Engineer: The target is a peptidase M23 domain-containing protein from Acetobacteraceae, possibly just one domain of it.

Target sequence: MPVAGRLTRDFGDAAAGGPARGLTYAAPPGARVVSPCGGRAVFSGPFRSYGLLLIVDCGNGYHFVLAGLERLDAEAGSRLLAGEPVGVLGGGDSGEGGRASLYVELRRNGQAVDPKGWFRARS

Starting minibinder, 67 residues: HLSEEERKEARRERNRRSQAWVRQILREMLLDKLAEAGSGEEVRKDTEEFEAALKQFISVYAALNAQ

This is the structural model for those sequences.
């Protein structure tokens, strides 16, 4: 799991743009985020209203997307180990609840798949 | 065993394929946000922002392919 938190939206749950393509976790402000795979950071920076975004090329056609970070510690181009710290969550957009959010998406050959299968196989 | 040149070309091909998927992923994430916004002018401006963001990951893959 890329963060120690509670699943608040599951893969495939109804959302405004159709079924959710990833997972949303709620975690304490400042929660540490780690890379879910060994690979290379191929995007690391702000992207629209997603906050700070990290995309990791895990090899074999897999990419992880982590969105909603307050601070990124992984630079674009850098090699990452599975479980390597890559940043922290901030106060989140729900601040009054004391919770921050992390959005996690897994792509296989460009297609969104349920990340929970990866966590079970890799944990 | 593949030759050194064959190994390098195979790596470059894998990197080109991975780059295409990252482009697709970012495009789809942008389109999800644009669907929430609903404006044609916002779509045009957001396309420009998407193209600006492409430079970062394209640069990463260019460096990988040069190795």
């Amino acid at each position: 799991m890329p963060v120690a938190g509670r699943l608040t939206r599951d893969f495939g749950d109804a959302a405004a743009g159709g079924p959710a393509r990833g997972l949303t976790y709620a975690a304490p402000p400042g929660a540490r985020v780690v890379s879910p795979c060994g690979g290379r950071a191929v995007f690391s920076g702000p992207f629209r209203s997603y906050g700070l975004l990290l995309i990791v090329d895990c090899g074999n056609g897999y990419h992880f997307v982590l969105a909603g970070l307050e601070r990124l510690d992984a630079e674009a181009g850098s090699r990452l180990l599975a479980g390597e710290p890559v940043g922290v969550l901030g106060g989140g957009d729900s601040g009054e609840g004391g919770r921050a959010s992390l959005y996690v998406e897994l792509r296989r050959n460009g297609q969104a798949v349920d990340p929970k299968g990866w966590f079970r196989a890799r944990s | 065993h593949l030759s050194e040149e064959e190994r390098k070309e195979a790596r470059r091909e894998r990197n080109r394929r991975s780059q295409a998927w990252v482009r697709q992923i970012l495009r789809e994430m942008l389109l999800d946000k644009l669907a929430e916004a609903g404006s044609g002018e916002e779509v045009r401006k957001d396309t420009e922002e998407f193209e600006a963001a492409l430079k970062q990951f394209i640069s990463v893959y260019a460096a990988l392919n040069a190795q």

Where does the binder sit?

Analyst: Its two helices lie across several strands and neighbouring loops. There the target offers nonpolar side chains such as Val42, Phe43, Phe47 and Ile55, along with polar ones such as Arg48, Asp57, His63 and Arg107. All structures and outcomes here are computed, and no experiment backs them.

Engineer: What does A53I do? Binder Ala53, in helix 2, rests against target Phe43 and Phe47.

Analyst: The mutant ranks about level with the start, which remains the incumbent, or best design so far. Isoleucine touches the same rings, so its extra bulk appears tolerated without adding anything.

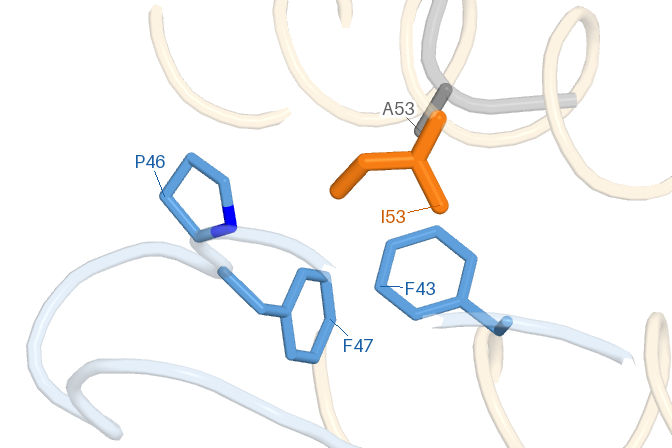
A53I beside target Phe43 and Phe47, with the old side chain gray, the new one orange and target residues blue. Each close-up shows one of several predicted models, with close polar atoms joined by dashes; a bond that most other predictions lack is treated as absent in the text.

Engineer: In helix 1, binder Ile25 lies against target His63 and Arg107. What about I25E?

Analyst: It is predicted to bind far worse, and no reliable bound arrangement emerges. Glutamate could in principle pair with the arginine, but losing nonpolar packing and partly burying a charge probably cost more.

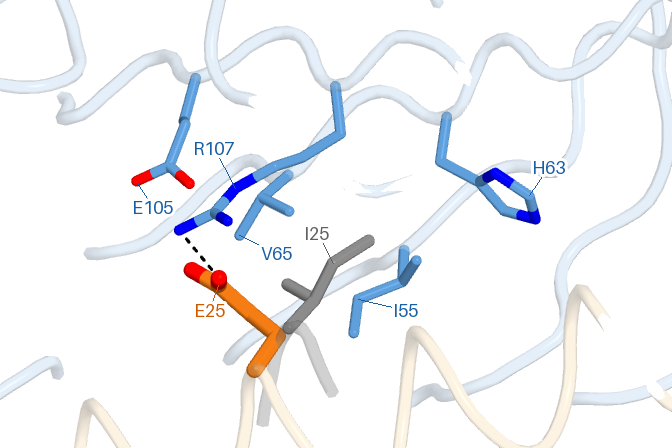
I25E with target Ile55, His63, Glu105 and Arg107.

Engineer: And I25S, against that same histidine and arginine?

Analyst: This ranks far lower too, with the binder's placement uncertain. Serine is neutral, so charge alone cannot explain both results. The likely common cause is the loss of isoleucine's hydrophobic bulk.

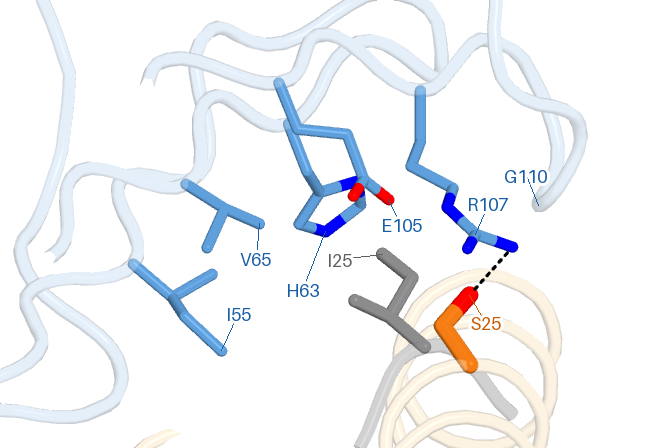
I25S with target His63, Val65 and Arg107.

Engineer: Next door, binder Leu26 contacts target Phe47 and Ile55. How does L26R fare?

Analyst: It comes out far behind in the prediction, leaving no trustworthy contacts to read. Arginine presumably has to shed water to enter this oily patch and gets little in return.

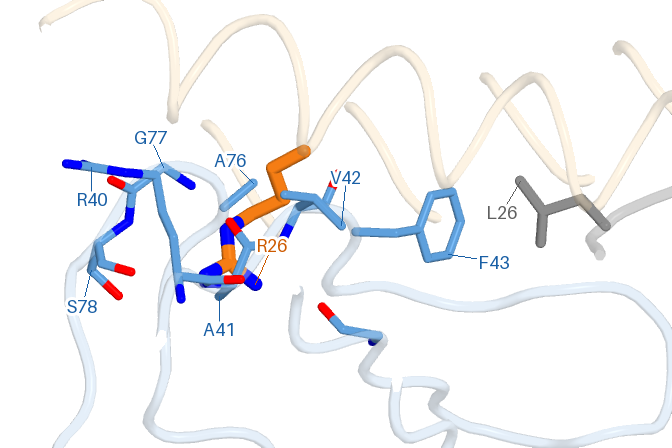
L26R laid onto the earlier design's pose, with target Val42, Phe43 and Ile55.

Engineer: Binder Glu28, in helix 1, forms a salt bridge with target Arg107. What happens with E28D?

Analyst: The ranking hardly moves, so the start stays. Aspartate keeps the bridge and also touches target Arg21, while binder Gln24 loses its packing against target Gly110 and binder Lys33 its hydrogen bond to target Ser49. Either acid seems to serve.

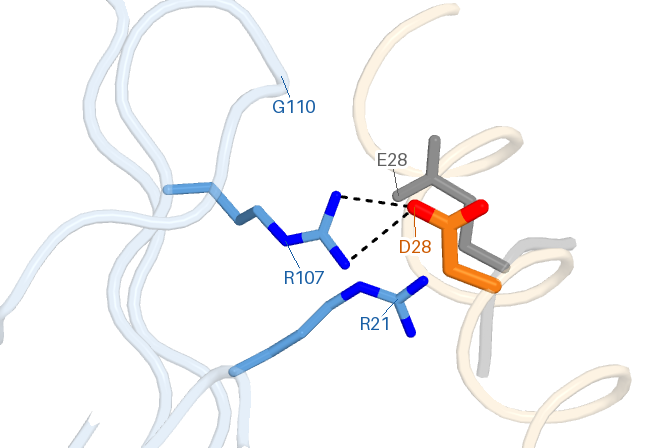
E28D with target Arg21, Arg107 and Gly110.

Engineer: In helix 2, binder Glu49 leans on target Arg48. What is the effect of E49S?

Analyst: The predicted effect is positive, and this mutant becomes the incumbent. The serine touches target Phe47 and Arg48 and hydrogen-bonds to the arginine's backbone. Binder Leu30 also reaches that phenylalanine and binder Glu42 bridges to that arginine, though binder Lys33 loses its hydrogen bond. A smaller side chain may let the helices settle more snugly.

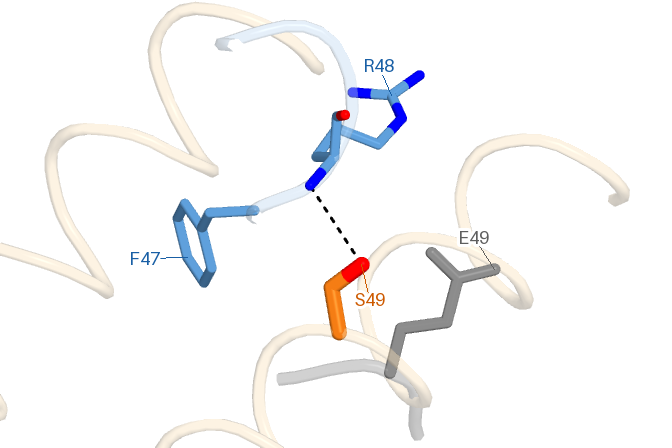
E49S beside target Phe47 and Arg48.

Engineer: Binder Ser18, in helix 1, hydrogen-bonds to target Asp57 and His63. What does S18Y do to the new incumbent?

Analyst: The mutant ranks far lower and cannot be placed with confidence. Tyrosine keeps a hydroxyl, but on a large ring that probably cannot fit where serine does.

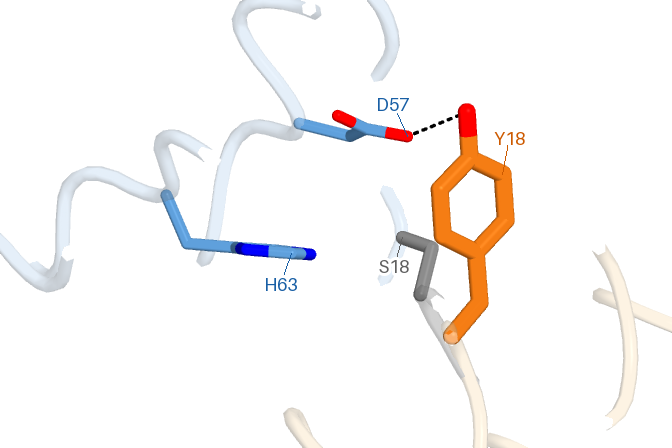
S18Y beside target Asp57 and His63.

Engineer: With E49S in place, binder Leu26 still meets target Phe47 and Ile55. How does L26R do here?

Analyst: It is again predicted to bind far worse, with no dependable pose. The change in helix 2 apparently does nothing to accommodate a charge here.

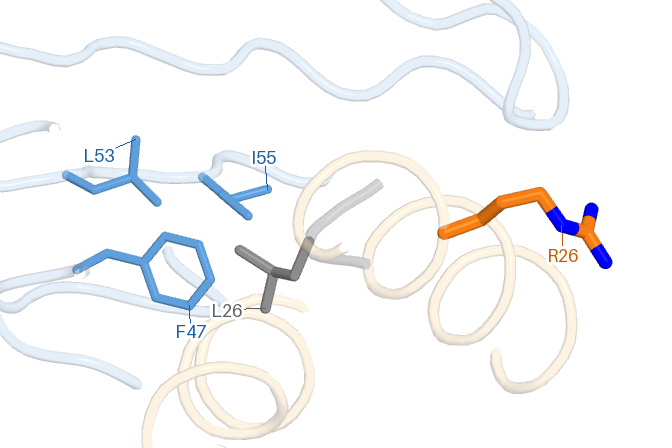
L26R overlaid on the earlier design's pose, with target Phe47, Leu53 and Ile55.

Engineer: What about L26Y, at that same contact with target Phe47 and Ile55?

Analyst: It ranks lower, though less drastically than arginine. Tyrosine touches target Phe43, Phe47 and Leu53 but gives up Ile55. Binder Trp21 loses its hydrogen bond to target Asn109, and binder Met29 parts from target Tyr50 while finding other partners. The ring may be nudging helix 1 out of position.

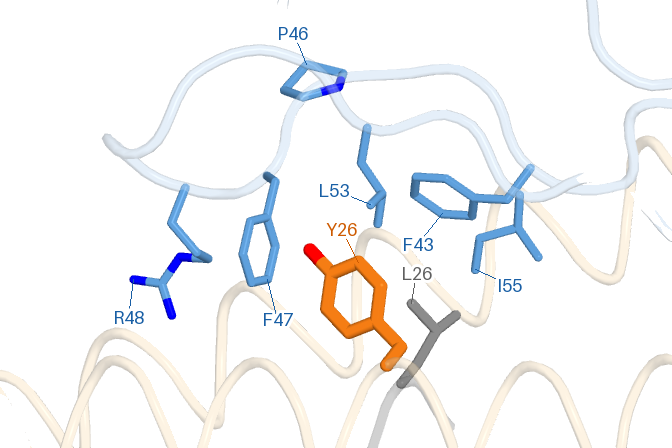
L26Y among target Phe43, Phe47, Leu53 and Ile55.

Engineer: Back at binder Ala53, against target Phe43 and Phe47, how does A53F compare?

Analyst: The predicted effect is negative. Of those two rings, the new side chain keeps only Phe47. Other aromatic contacts form nearby, but binder Met29 loses target Leu53 and binder Glu42 loses its salt bridge. Since isoleucine is tolerated, there seems to be some room here, though too little for a rigid ring.

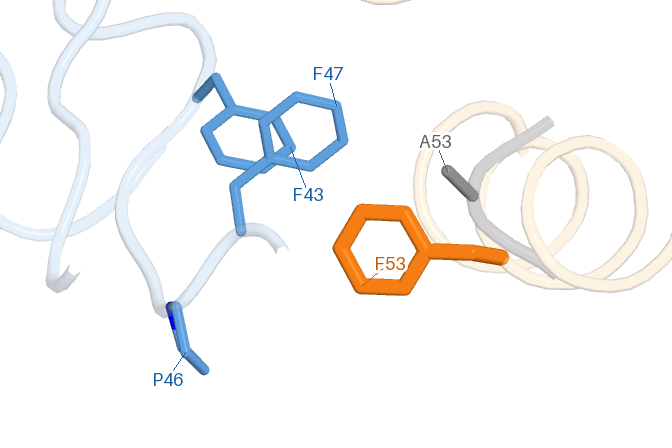
A53F with target Phe43, Pro46 and Phe47, the old binder laid onto the new pose.

Engineer: Further along helix 2, binder Val60 nestles against target Val42, Ala76 and Gly77. What about V60W?

Analyst: That mutant comes out behind in the prediction. Tryptophan retains only target Ala76, and both the bridge from binder Glu42 and the hydrogen bond from binder Ser49 disappear. The spot is probably too shallow for so large a group.

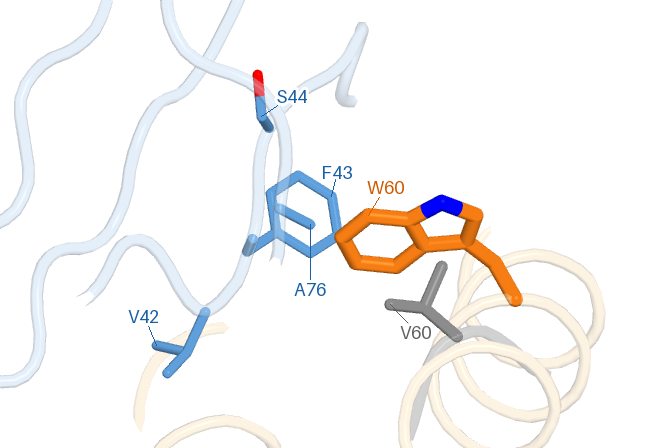
V60W with target Val42, Phe43 and Ala76, the old binder laid onto the new pose.

Engineer: Binder Glu42, in helix 2, has that salt bridge to target Arg48. What does E42Q do?

Analyst: Predicted binding is essentially unchanged, and the incumbent stays. Glutamine makes no lasting target contact, while binder Lys45 comes against the arginine. The bridge looks dispensable, perhaps because binder Asp46 also pairs with that residue.

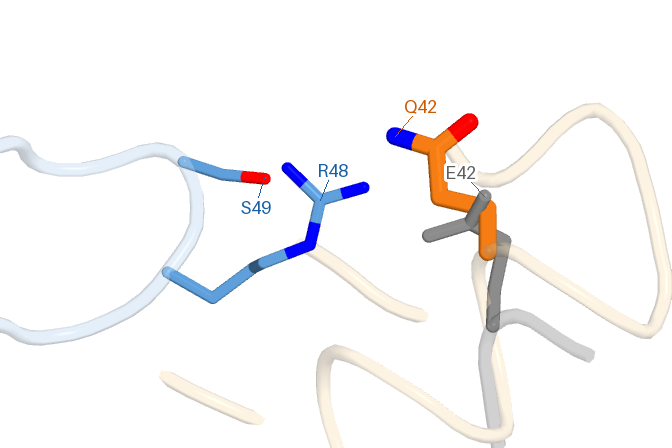
E42Q near target Arg48 and Ser49.

Engineer: How about S18V, where the binder's serine hydrogen-bonds to target Asp57 and His63?

Analyst: It is predicted to bind worse. Valine only grazes those residues, and its side chain cannot hydrogen-bond. Together with the tyrosine mutant, this suggests the position needs both small size and a well-placed polar group.

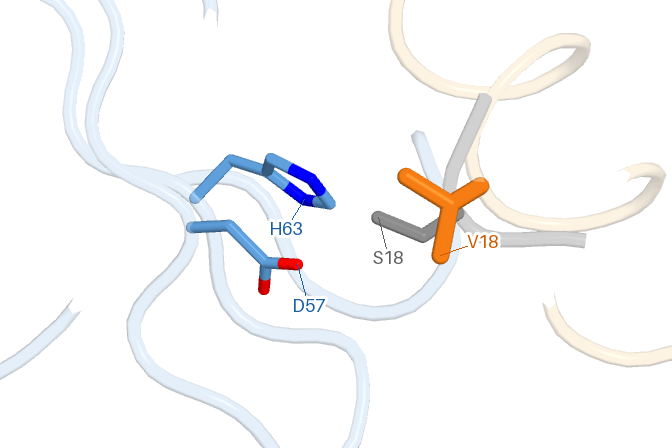
S18V beside target Asp57 and His63.

Engineer: Binder Lys33, in helix 1, lies against target Tyr50. How does K33M fare?

Analyst: It comes out far ahead in the prediction and joins E49S in the incumbent. Methionine contacts target Phe47, Arg48 and Tyr50. Binder Met29 and Phe50 also close on target Phe47, although binder Met29 loses a backbone hydrogen bond and binder Leu30 its packing. A flexible nonpolar chain probably suits these aromatics, and removing a positive charge beside the arginine may help too.

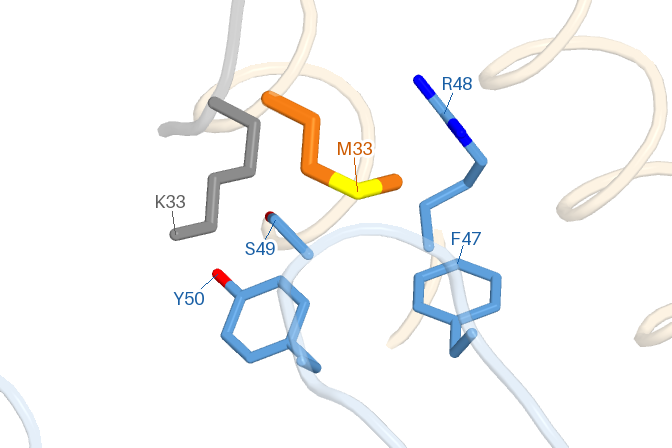
K33M among target Phe47, Arg48 and Tyr50.

Engineer: On this background, what does L26R do to the binder leucine's contact with target Phe47 and Ile55?

Analyst: The mutant ranks far lower, without a credible bound structure. The same result on three backgrounds points to a local mismatch between arginine and this nonpolar surface.

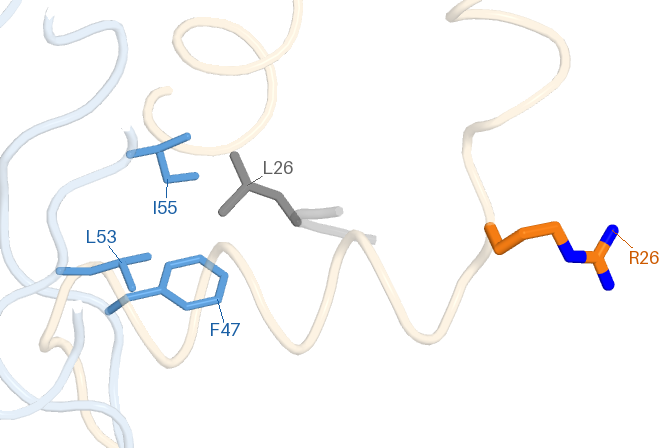
L26R placed on the earlier design's pose, with target Phe47, Leu53 and Ile55.

Engineer: Binder Phe57, in helix 2, only brushes target Val42. What about F57V?

Analyst: It is predicted to bind better and is carried forward. Valine packs against target Phe43, and binder Val22 gains target Val42, while binder Gln24 loses its packing against target Gly110. Removing a bulky ring that contributes little may let the surfaces fit more closely.

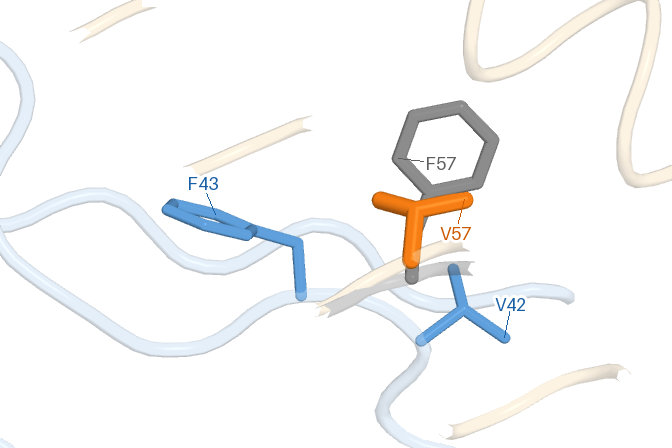
F57V beside target Val42 and Phe43.

Engineer: Which design is best overall?

Analyst: The one carrying the substitutions K33M, E49S and F57V. It ranks far higher than the start, and its interface is predicted with confidence.

Its sequence: HLSEEERKEARRERNRRSQAWVRQILREMLLDMLAEAGSGEEVRKDTESFEAALKQVISVYAALNAQ

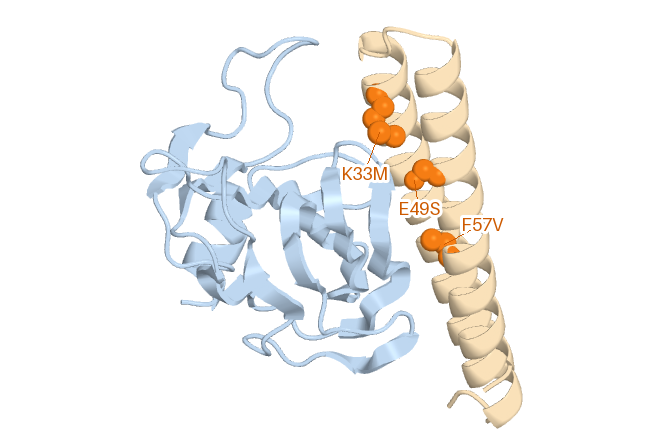
The whole final complex, target pale blue and binder pale orange, with the K33M, E49S and F57V side chains as orange spheres.

Engineer: So what does this target want from a binder?

Analyst: The predictions favor a hydrophobic face on helix 1: binder Ile25 against target His63 and Arg107, binder Leu26 against target Phe47 and Ile55, and binder Met33 against target Phe47, Arg48 and Tyr50. They also favor serine at binder position 18, bonding to target Asp57 and His63, and accept either acid at 28. Binder Trp21 and Met29 make broad contacts, but no substitution tests them.

On the binder's helix 2, they favor compact side chains: serine at 49, alanine or isoleucine at 53, and valine at 57 and 60. That serine's hydrogen bond is absent from the final model, so its size may matter more. For predicted binding, the things to avoid are polar or charged replacements at binder position 25, arginine at 26, valine at 18, and large rings at 18, 26, 53, 57 and 60.